# Side-chain swaps in a minibinder against a halobacterial MarR regulator

This site on a MarR family transcriptional regulator from Halobacteria poses a problem of mixed chemistry. Its loops present an arginine among small polar and nonpolar groups, while a helix sets a leucine and a tyrosine beside a glutamate and a histidine. A binder has to cover the greasy surfaces while accommodating charges of both signs.

Target sequence: MVNERYEPNEREEVVLELFKQGRRSGSPWGRVNPLYLREHSDLEKGQVEYALRNLTNAGWITQLNQGGLYELVEDPRD

The starting binder was a helical miniprotein of 91 residues: SLQAFVDAVYDYFSKQSDELLNLAINFLDVFGNPNDPNAEKNTLAIIKQHSDKKLDEFIKSVEEFVGKVRKEYGDLADKFLEKTIEIIKKR

Computed backbone of the complex, before any changes:
């Protein structure tokens, strides 16, 4: 269930934008791992981890597998 | 189909390491967007930060993956490996 009332903070907005970037379905649009997020931003490991946890708890993203692959479910503001 | 091949790459590399999955994501961006010069430029910038040892490990992992899926994805698998080597050589 996507929490439509969740308000991402500034770092979480950076993370969300990286999920949304890309040219076509399949990569990176909607599916990335934490290292990708660090390499494409100025965020540190802990900042990425916290942003992913909050966005996952809000239901906006989900972890697909134990290998740390995440998928954008929905940004309900879009 | 391209999407099925891309899904297979994600699945395979998710079982490897964080670094190999990360490399796979960056190379998929180039492979899936061949007419976008920003995709190649961004991936080149990222792989310059990785050691020759890690990139060699990635190539070997791609070769192993291609060997496992060549019967099903043939041309796509071969082209992905070729593109991967091409871009790493530009580094």
């Amino acid at each position: 269930m996507v929490n439509e009332r969740y308000e991402p903070n500034e770092r979480e907005e950076v993370v969300l934008e990286l999920f949304k970037q890309g040219r076509r379905s399949g990569s990176p649009w909607g599916r990335v791992n934490p290292l990708y997020l660090r390499e494409h931003s100025d965020l540190e490991k802990g900042q990425v981890e916290y942003a992913l946890r909050n966005l996952t708890n809000a239901g906006w993203i989900t972890q697909l597998n134990q290998g740390g692959l995440y998928e954008l479910v929905e940004d309900p503001r879009d | 189909s391209l999407q099925a091949f891309v899904d297979a790459v994600y699945d395979y590399f998710s079982k490897q390491s964080d670094e190999l999955l990360n490399l796979a994501i960056n190379f998929l961006d180039v492979f899936g967007n061949p007419n976008d010069p920003n995709a190649e430029k961004n991936t080149l910038a990222i792989i310059k930060q990785h050691s020759d040892k890690k990139l060699d490990e990635f190539i070997k992992s791609v070769e192993e993956f291609v060997g496992k899926v060549r019967k099903e994805y043939g041309d796509l698998a071969d082209k992905f490996l070729e593109k991967t080597i091409e871009i790493i050589k530009k580094r």

Every effect reported here rests on a computed assessment of a predicted structure, with nothing measured. Each variant was built on the current lead, initially the starting design, and compared with it.

Variant 1. N22H, D29V and N33W changed the binder's second helix and the following loop. Asn22 had rested on target Leu35 and hydrogen-bonded to Glu39, Asp29 had lain against target Pro28, and binder Asn33 had grazed target Ser27. The predicted effect was strongly negative. The variant could not be placed reliably on the target, so there were no new contacts to read. Losing the Asn22 hydrogen bond was one possible cause.

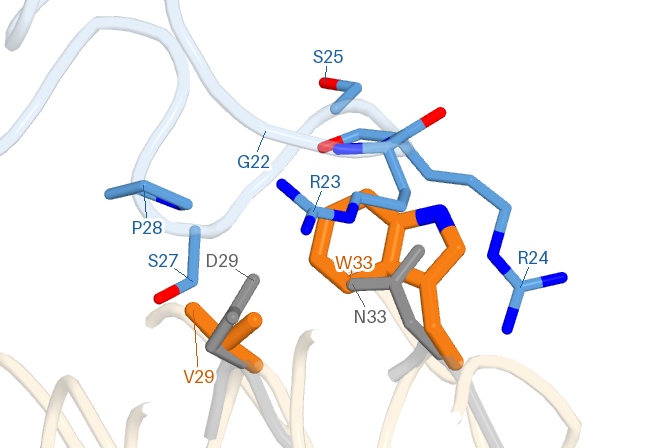
N33W and D29V overlaid on the earlier pose near target Ser25, Ser27 and Pro28, with old side chains gray, new ones orange and target residues blue. The close-ups each come from a single predicted structure, whose polar contacts are dashed; the description keeps to bonds found in a majority of the models.

Variant 2. L21K and N22M replaced neighbours in the binder's second helix, where Leu21 had contacted target Asn33 and Leu69, and Asn22 had met target Leu35 and Glu39. The pair was predicted to impair binding, and no dependable pose emerged. Lysine may have brought a charge into a spot suited to hydrocarbon, and methionine had no amide to offer the glutamate.

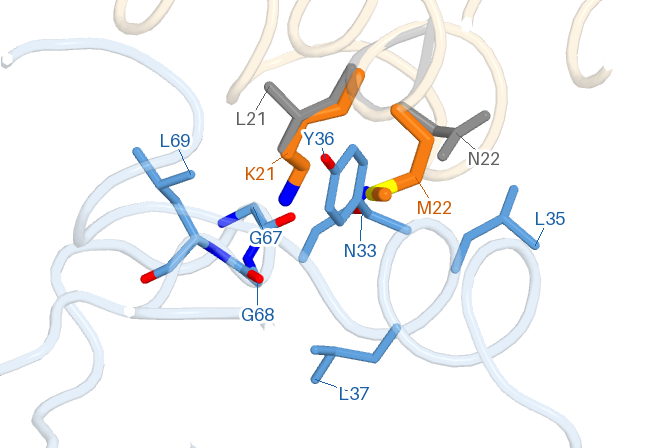
N22M and L21K superimposed on the earlier pose, with target Asn33, Leu35, Tyr36 and Leu69.

Variant 3. E19S, P34S and I46V were spread across the binder. Glu19, in the second helix, had brushed target Leu35, loop residue Pro34 had no lasting contact, and Ile46, in the third helix, had leaned on target Glu39. This was a poorer predicted binder, with an uncertain position. Valine may have had too little reach, or the loop may have loosened without its proline.

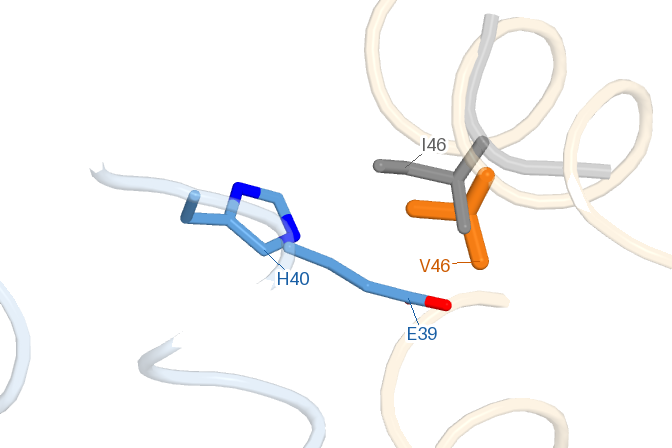
I46V laid onto the earlier pose beside target Glu39 and His40.

Variant 4. D18Q, I25Y and D29Q ran along the binder's second helix. The Asp18 backbone had hydrogen-bonded to target Asn33, Ile25 had nestled among target Val32, Asn33 and Tyr36, and Asp29 had touched target Pro28. The modelled interface deteriorated, leaving no trustworthy arrangement. A tyrosine ring could have crowded the space occupied by isoleucine, though that swap was not tested alone.

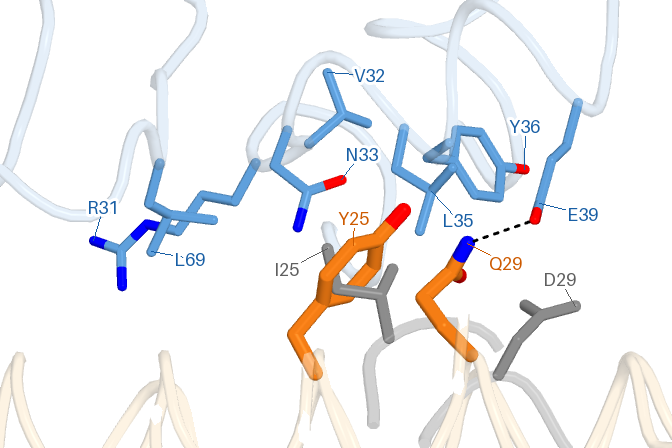
I25Y and D29Q with target Val32, Asn33 and Tyr36.

Variant 5. Q3Y and Y10Q in the binder's first helix accompanied L21Q in the second. Gln3 had no steady partner, but Tyr10 had covered target Arg31 and Leu69 and hydrogen-bonded to the arginine's backbone, while Leu21 had met target Asn33 and Leu69. These swaps were predicted to impair binding severely. No clear pose was found, plausibly because two side chains covering target Leu69 had both become polar.

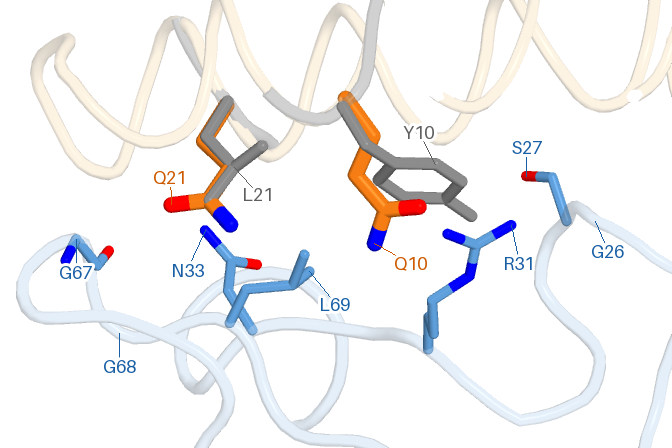
Y10Q and L21Q overlaid on the earlier pose near target Arg31, Asn33 and Leu69.

Variant 6. D7Q, Y10M and D18Q came next. Binder Asp7, in the first helix, had formed a salt bridge with target Arg31, Tyr10 had lain over that arginine and Leu69, and the Asp18 backbone had bonded to target Asn33. The predicted effect was negative. Without a reliable complex, the contacts could not show which swap was responsible.

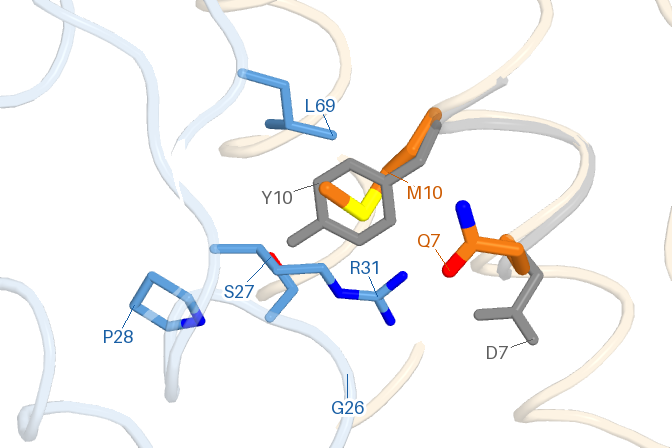
Y10M and D7Q placed on the earlier pose, with target Pro28, Arg31 and Leu69.

Variant 7. Y10F removed the hydroxyl from binder Tyr10, the partner of target Arg31 and Leu69, and D29S shortened the side chain beside target Pro28. The modelled interface improved, and this variant became the current lead. Binder Phe10 kept both packing contacts without the backbone hydrogen bond, while Ser29 made no consistent contact. Nonpolar cover therefore seemed to be the main job of position 10, although the gain could also have come from removing an acid near an acidic target.

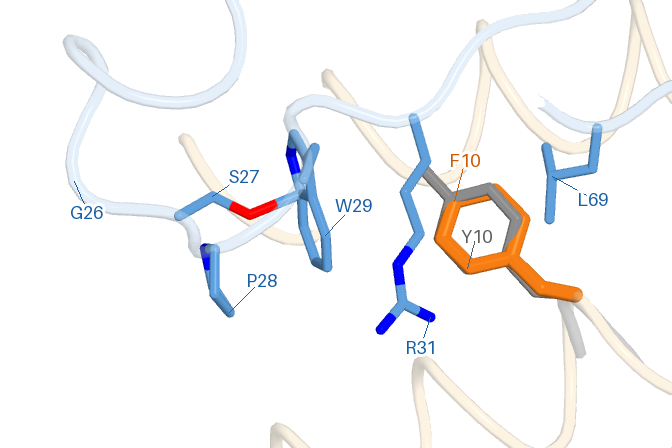
Y10F with target Pro28, Trp29, Arg31 and Leu69.

Variant 8. Q3D and I46Y altered the binder's first and third helices. In the current lead, Gln3 had skimmed target Arg31 and Ile46 had rested against target Glu39 and His40. The result was a poorer predicted binder with no settled placement. Tyrosine may have been too bulky against the target helix, but its effect could not be separated from that of the new acid.

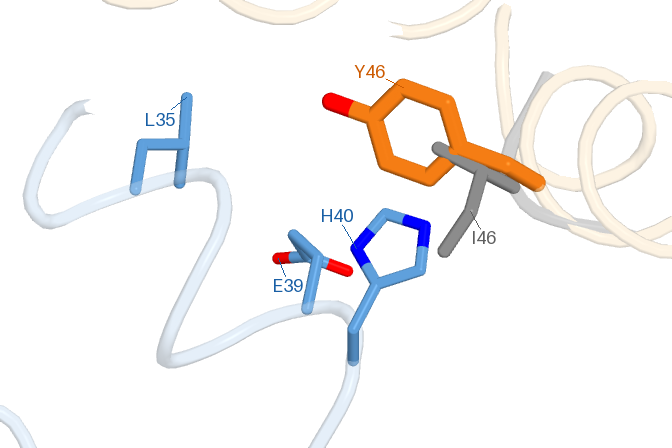
I46Y beside target Leu35, Glu39 and His40.

Variant 9. L21V, N22F and I46W shrank one binder side chain and enlarged two. Leu21 had touched target Asn33 and Leu69, Asn22 had engaged target Leu35, Tyr36 and Glu39, and Ile46 had met target Glu39 and His40. Together they were predicted to impair binding, and the geometry became uncertain. Two large rings could have crowded the glutamate while depriving it of a hydrogen bond, and valine may have fallen short of the leucine's contacts.

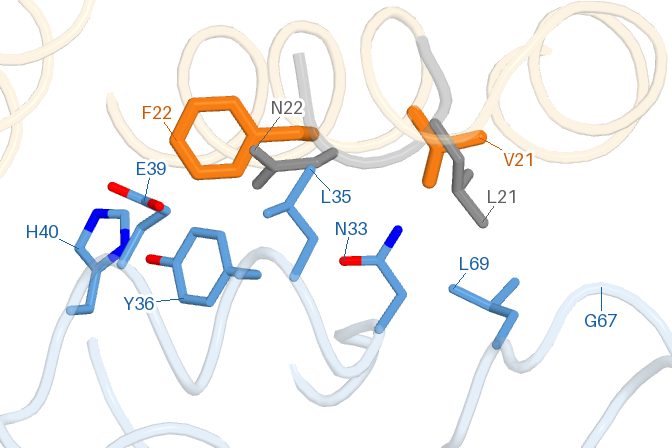
N22F and L21V among target Asn33, Leu35, Tyr36, Glu39 and Leu69.

Variant 10. S14Y replaced the binder's first-helix serine, which had hydrogen-bonded to target Asn65, and I25V trimmed a carbon from the residue contacting target Val32, Asn33 and Tyr36. The modelled interface deteriorated sharply, with no credible pose remaining. Tyrosine probably could not reproduce the serine's short-range bond, and valine may have left a gap in the middle of the interface.

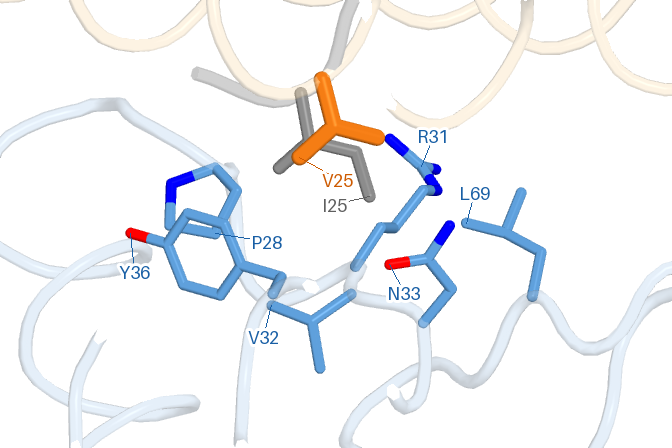
I25V with target Val32, Asn33 and Tyr36.

Variant 11. D7N and F10L in the binder's first helix were combined with Q49K in the third. Asp7 had paired with target Arg31, Phe10 had covered that arginine and Leu69, and Gln49 had no regular contact. The predicted effect was strongly positive, and all three swaps passed into the current lead. Asn7 held target Arg31 through a hydrogen bond, Leu10 kept both packing partners, and Lys49 just reached target Glu39. Binder Asn33 also gained a hydrogen bond to the backbone of target Ser27. Leucine may have fitted more comfortably than a flat ring, and lysine may have added electrostatic attraction, but no single swap could be credited.

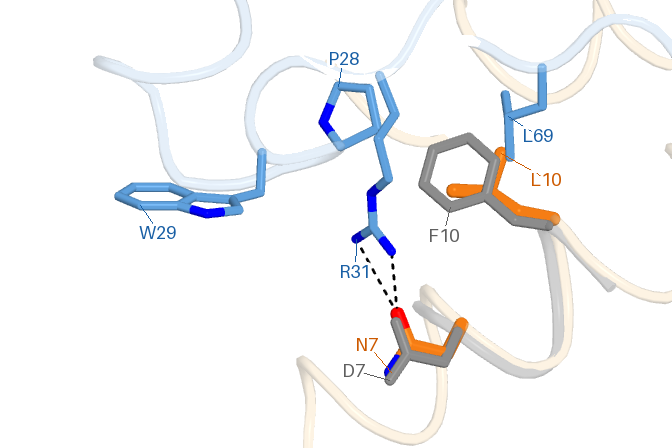
F10L and D7N with target Pro28, Trp29, Arg31 and Leu69.

Variant 12. N26D and L28S both lay in the binder's second helix. Asn26 had sat against target Tyr36 and hydrogen-bonded to His40, while the Leu28 backbone had bonded to target Ser27. This was a poorer predicted binder. Both new residues kept those contacts, although binder Asn22 lost its packing against target Tyr36, so the contacts explained little. Aspartate may have been repelled by target Glu39, or serine may have weakened the binder's helix.

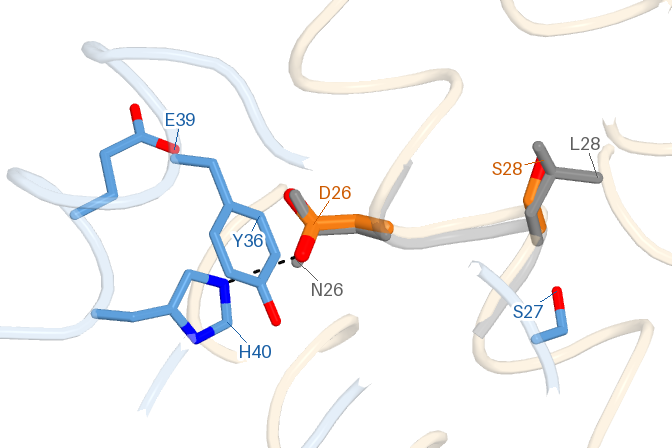
N26D and L28S with target Ser27, Tyr36, Glu39 and His40.

Variant 13. I25R and N26D put opposite charges on adjacent binder positions. Ile25 had fitted against target Val32, Asn33 and Tyr36, and Asn26 had engaged target Tyr36 and His40. The swaps were predicted to impair binding greatly, and the complex was no longer well defined. Burying a long, charged arginine where isoleucine had packed was likely costly, and the aspartate may have added to the penalty.

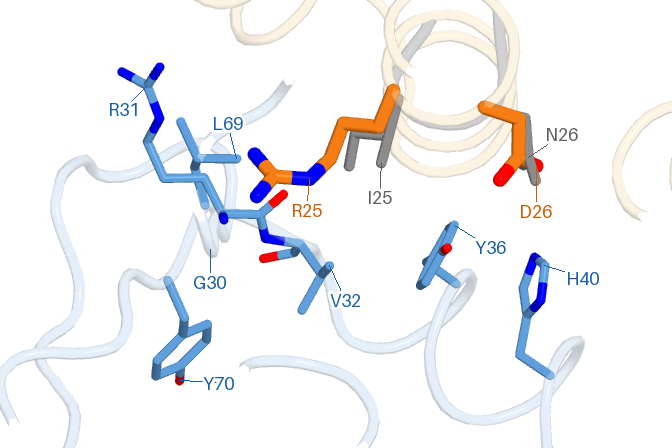
I25R and N26D superimposed on the earlier pose near target Val32, Tyr36, His40 and Leu69.

Variant 14. I25M and N33Y changed that same isoleucine and binder Asn33, which had packed and hydrogen-bonded with target Ser25 and bonded to the backbone of target Ser27. The modelled interface deteriorated markedly. Met25 still touched target Val32, Asn33 and Tyr36, but Tyr33 merely rested on target Ser25, without either hydrogen bond. Bonds from the binder's Leu28 backbone to target Ser27 and from binder His50 to target Glu39 also disappeared. These polar losses offered a likely explanation, though methionine's different shape could have contributed.

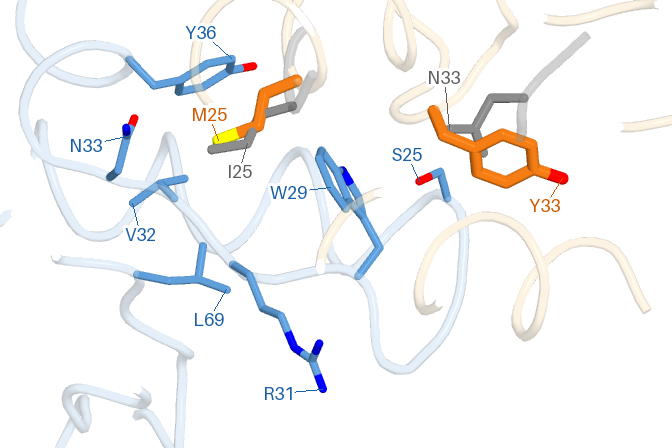
I25M and N33Y with target Ser25, Val32, Asn33 and Tyr36.

Variant 15. N26S shortened the binder residue that had contacted target Tyr36 and His40, and G32A added a methyl late in the second helix, where glycine had lightly touched target Ser25 and Ser27. The predicted effect was large and negative. Ser26 only brushed its two partners, Ala32 grazed target Ser27, and binder Leu28 lost its backbone bond to that serine. Position 26 probably needed more reach, and alanine may also have disturbed a backbone shape that glycine allowed.

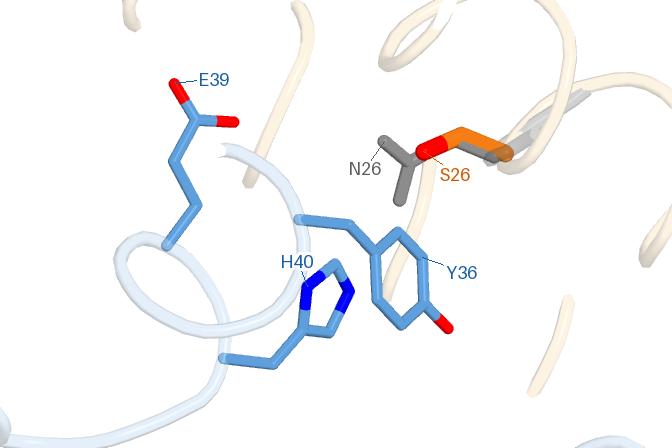
N26S beside target Tyr36, Glu39 and His40.

Variant 16. I25Q and N26H placed an amide and an imidazole in the middle of the binder's second helix. Ile25 had contacted target Val32, Asn33 and Tyr36, and Asn26 had met target Tyr36 and His40. This was a far poorer predicted binder, which could not be positioned with confidence. The swaps were not separated, but the result fitted a preference for isoleucine at position 25, since every variant replacing it had lost ground.

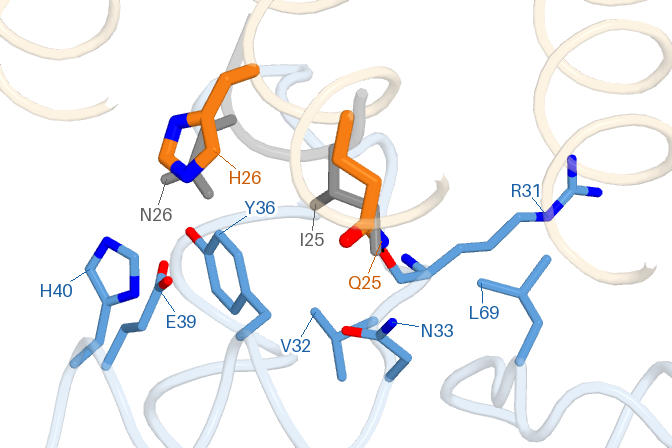
I25Q and N26H among target Val32, Asn33, Tyr36, Glu39 and His40.

Variant 17. L10F and S14D changed the binder's first helix, where Leu10 had covered target Arg31 and Leu69 and Ser14 had bonded to target Asn65. The pair was predicted to impair binding substantially. Both positions kept their partners, but contacts shifted elsewhere. Binder Ile25 came away from target Asn33, and binder Leu28 and Asn33 lost their hydrogen bonds to target Ser27. Leu28 now touched target Trp29, and binder Ser29 bonded to target Ser27. The two larger side chains may have nudged the binder into a less favorable seating.

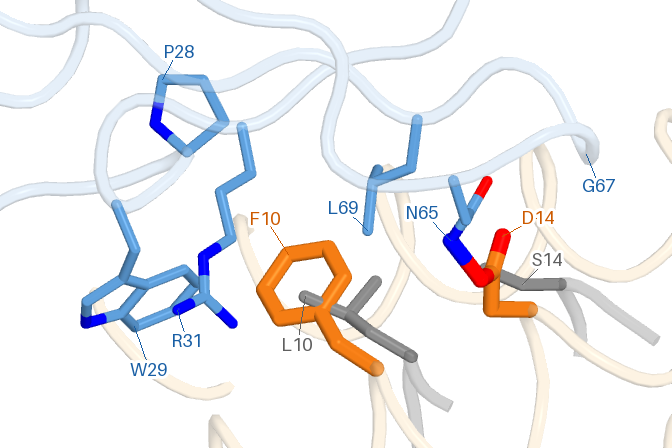
L10F and S14D with target Arg31, Asn65 and Leu69.

Variant 18. V6D replaced a valine in the binder's first helix that had lain on target Pro28, and N26H replaced the asparagine contacting target Tyr36 and His40. The modelled interface improved greatly, and both swaps were kept. Asp6 formed a salt bridge with target Arg31 and a hydrogen bond with Ser27, while His26 stayed against target Tyr36 and bonded to Glu39 instead of His40. Binder Leu28 traded its backbone bond to target Ser27 for contact with Pro28, Asn22 left target Tyr36, and Ile46 left target His40. New partners for the two charged target residues plausibly outweighed those losses, though either swap could have dominated. Histidine's presence here also suggested that I25Q had been the main liability in variant 16.

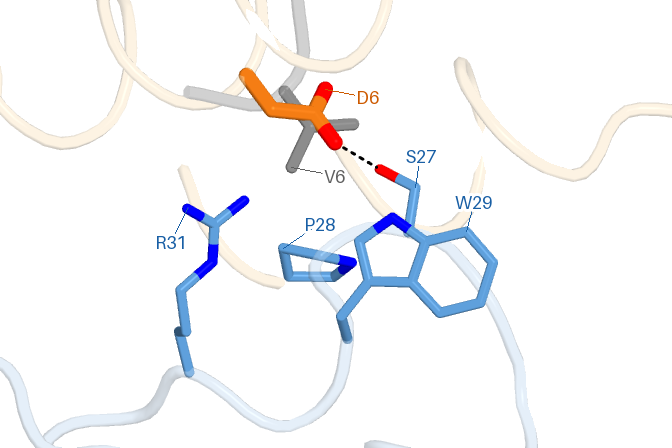
V6D with target Ser27, Pro28, Trp29 and Arg31.

Variant 18 was the best design overall and a far better predicted binder than the start, from which it differed by V6D, D7N, Y10L, N26H, D29S and Q49K. Its interface was modelled with confidence.

Final sequence: SLQAFDNAVLDYFSKQSDELLNLAIHFLSVFGNPNDPNAEKNTLAIIKKHSDKKLDEFIKSVEEFVGKVRKEYGDLADKFLEKTIEIIKKR

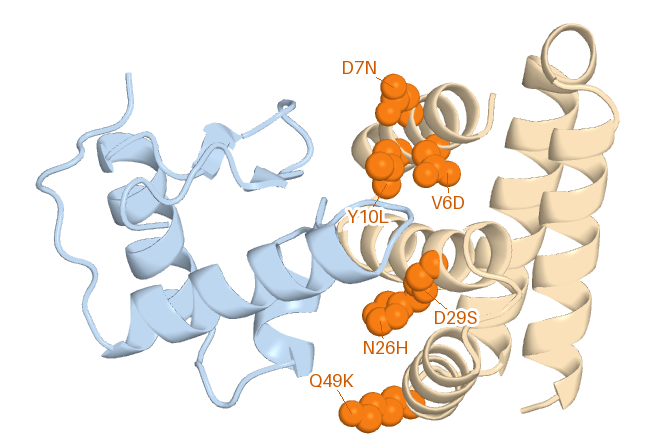
The whole final complex, with the target pale blue, the binder pale orange and side chains that differ from the start shown as orange spheres.

The predictions favored an aliphatic centre, with binder Leu10 and Leu21 sharing target Leu69, and Ile25 set against target Val32, Asn33 and Tyr36. Around it they favored polar groups matched to the target's charges: an acid at binder position 6 and an amide at 7 for target Arg31, and Asn22 and His26 for target Glu39, with binder Ile46 packed alongside. At the edges, the best design kept a small Ser14 for target Asn65, a backbone bond from position 18 to target Asn33, and a loop asparagine at 33 for the backbone of target Ser27.

Because the swaps always came in groups, each positional preference remained an inference. On that footing, the predictions argued against polar or shortened side chains at binder position 21, any tested replacement of Ile25, a serine or an acid at 26, and bulky aromatic rings at 14, 22, 33 or 46.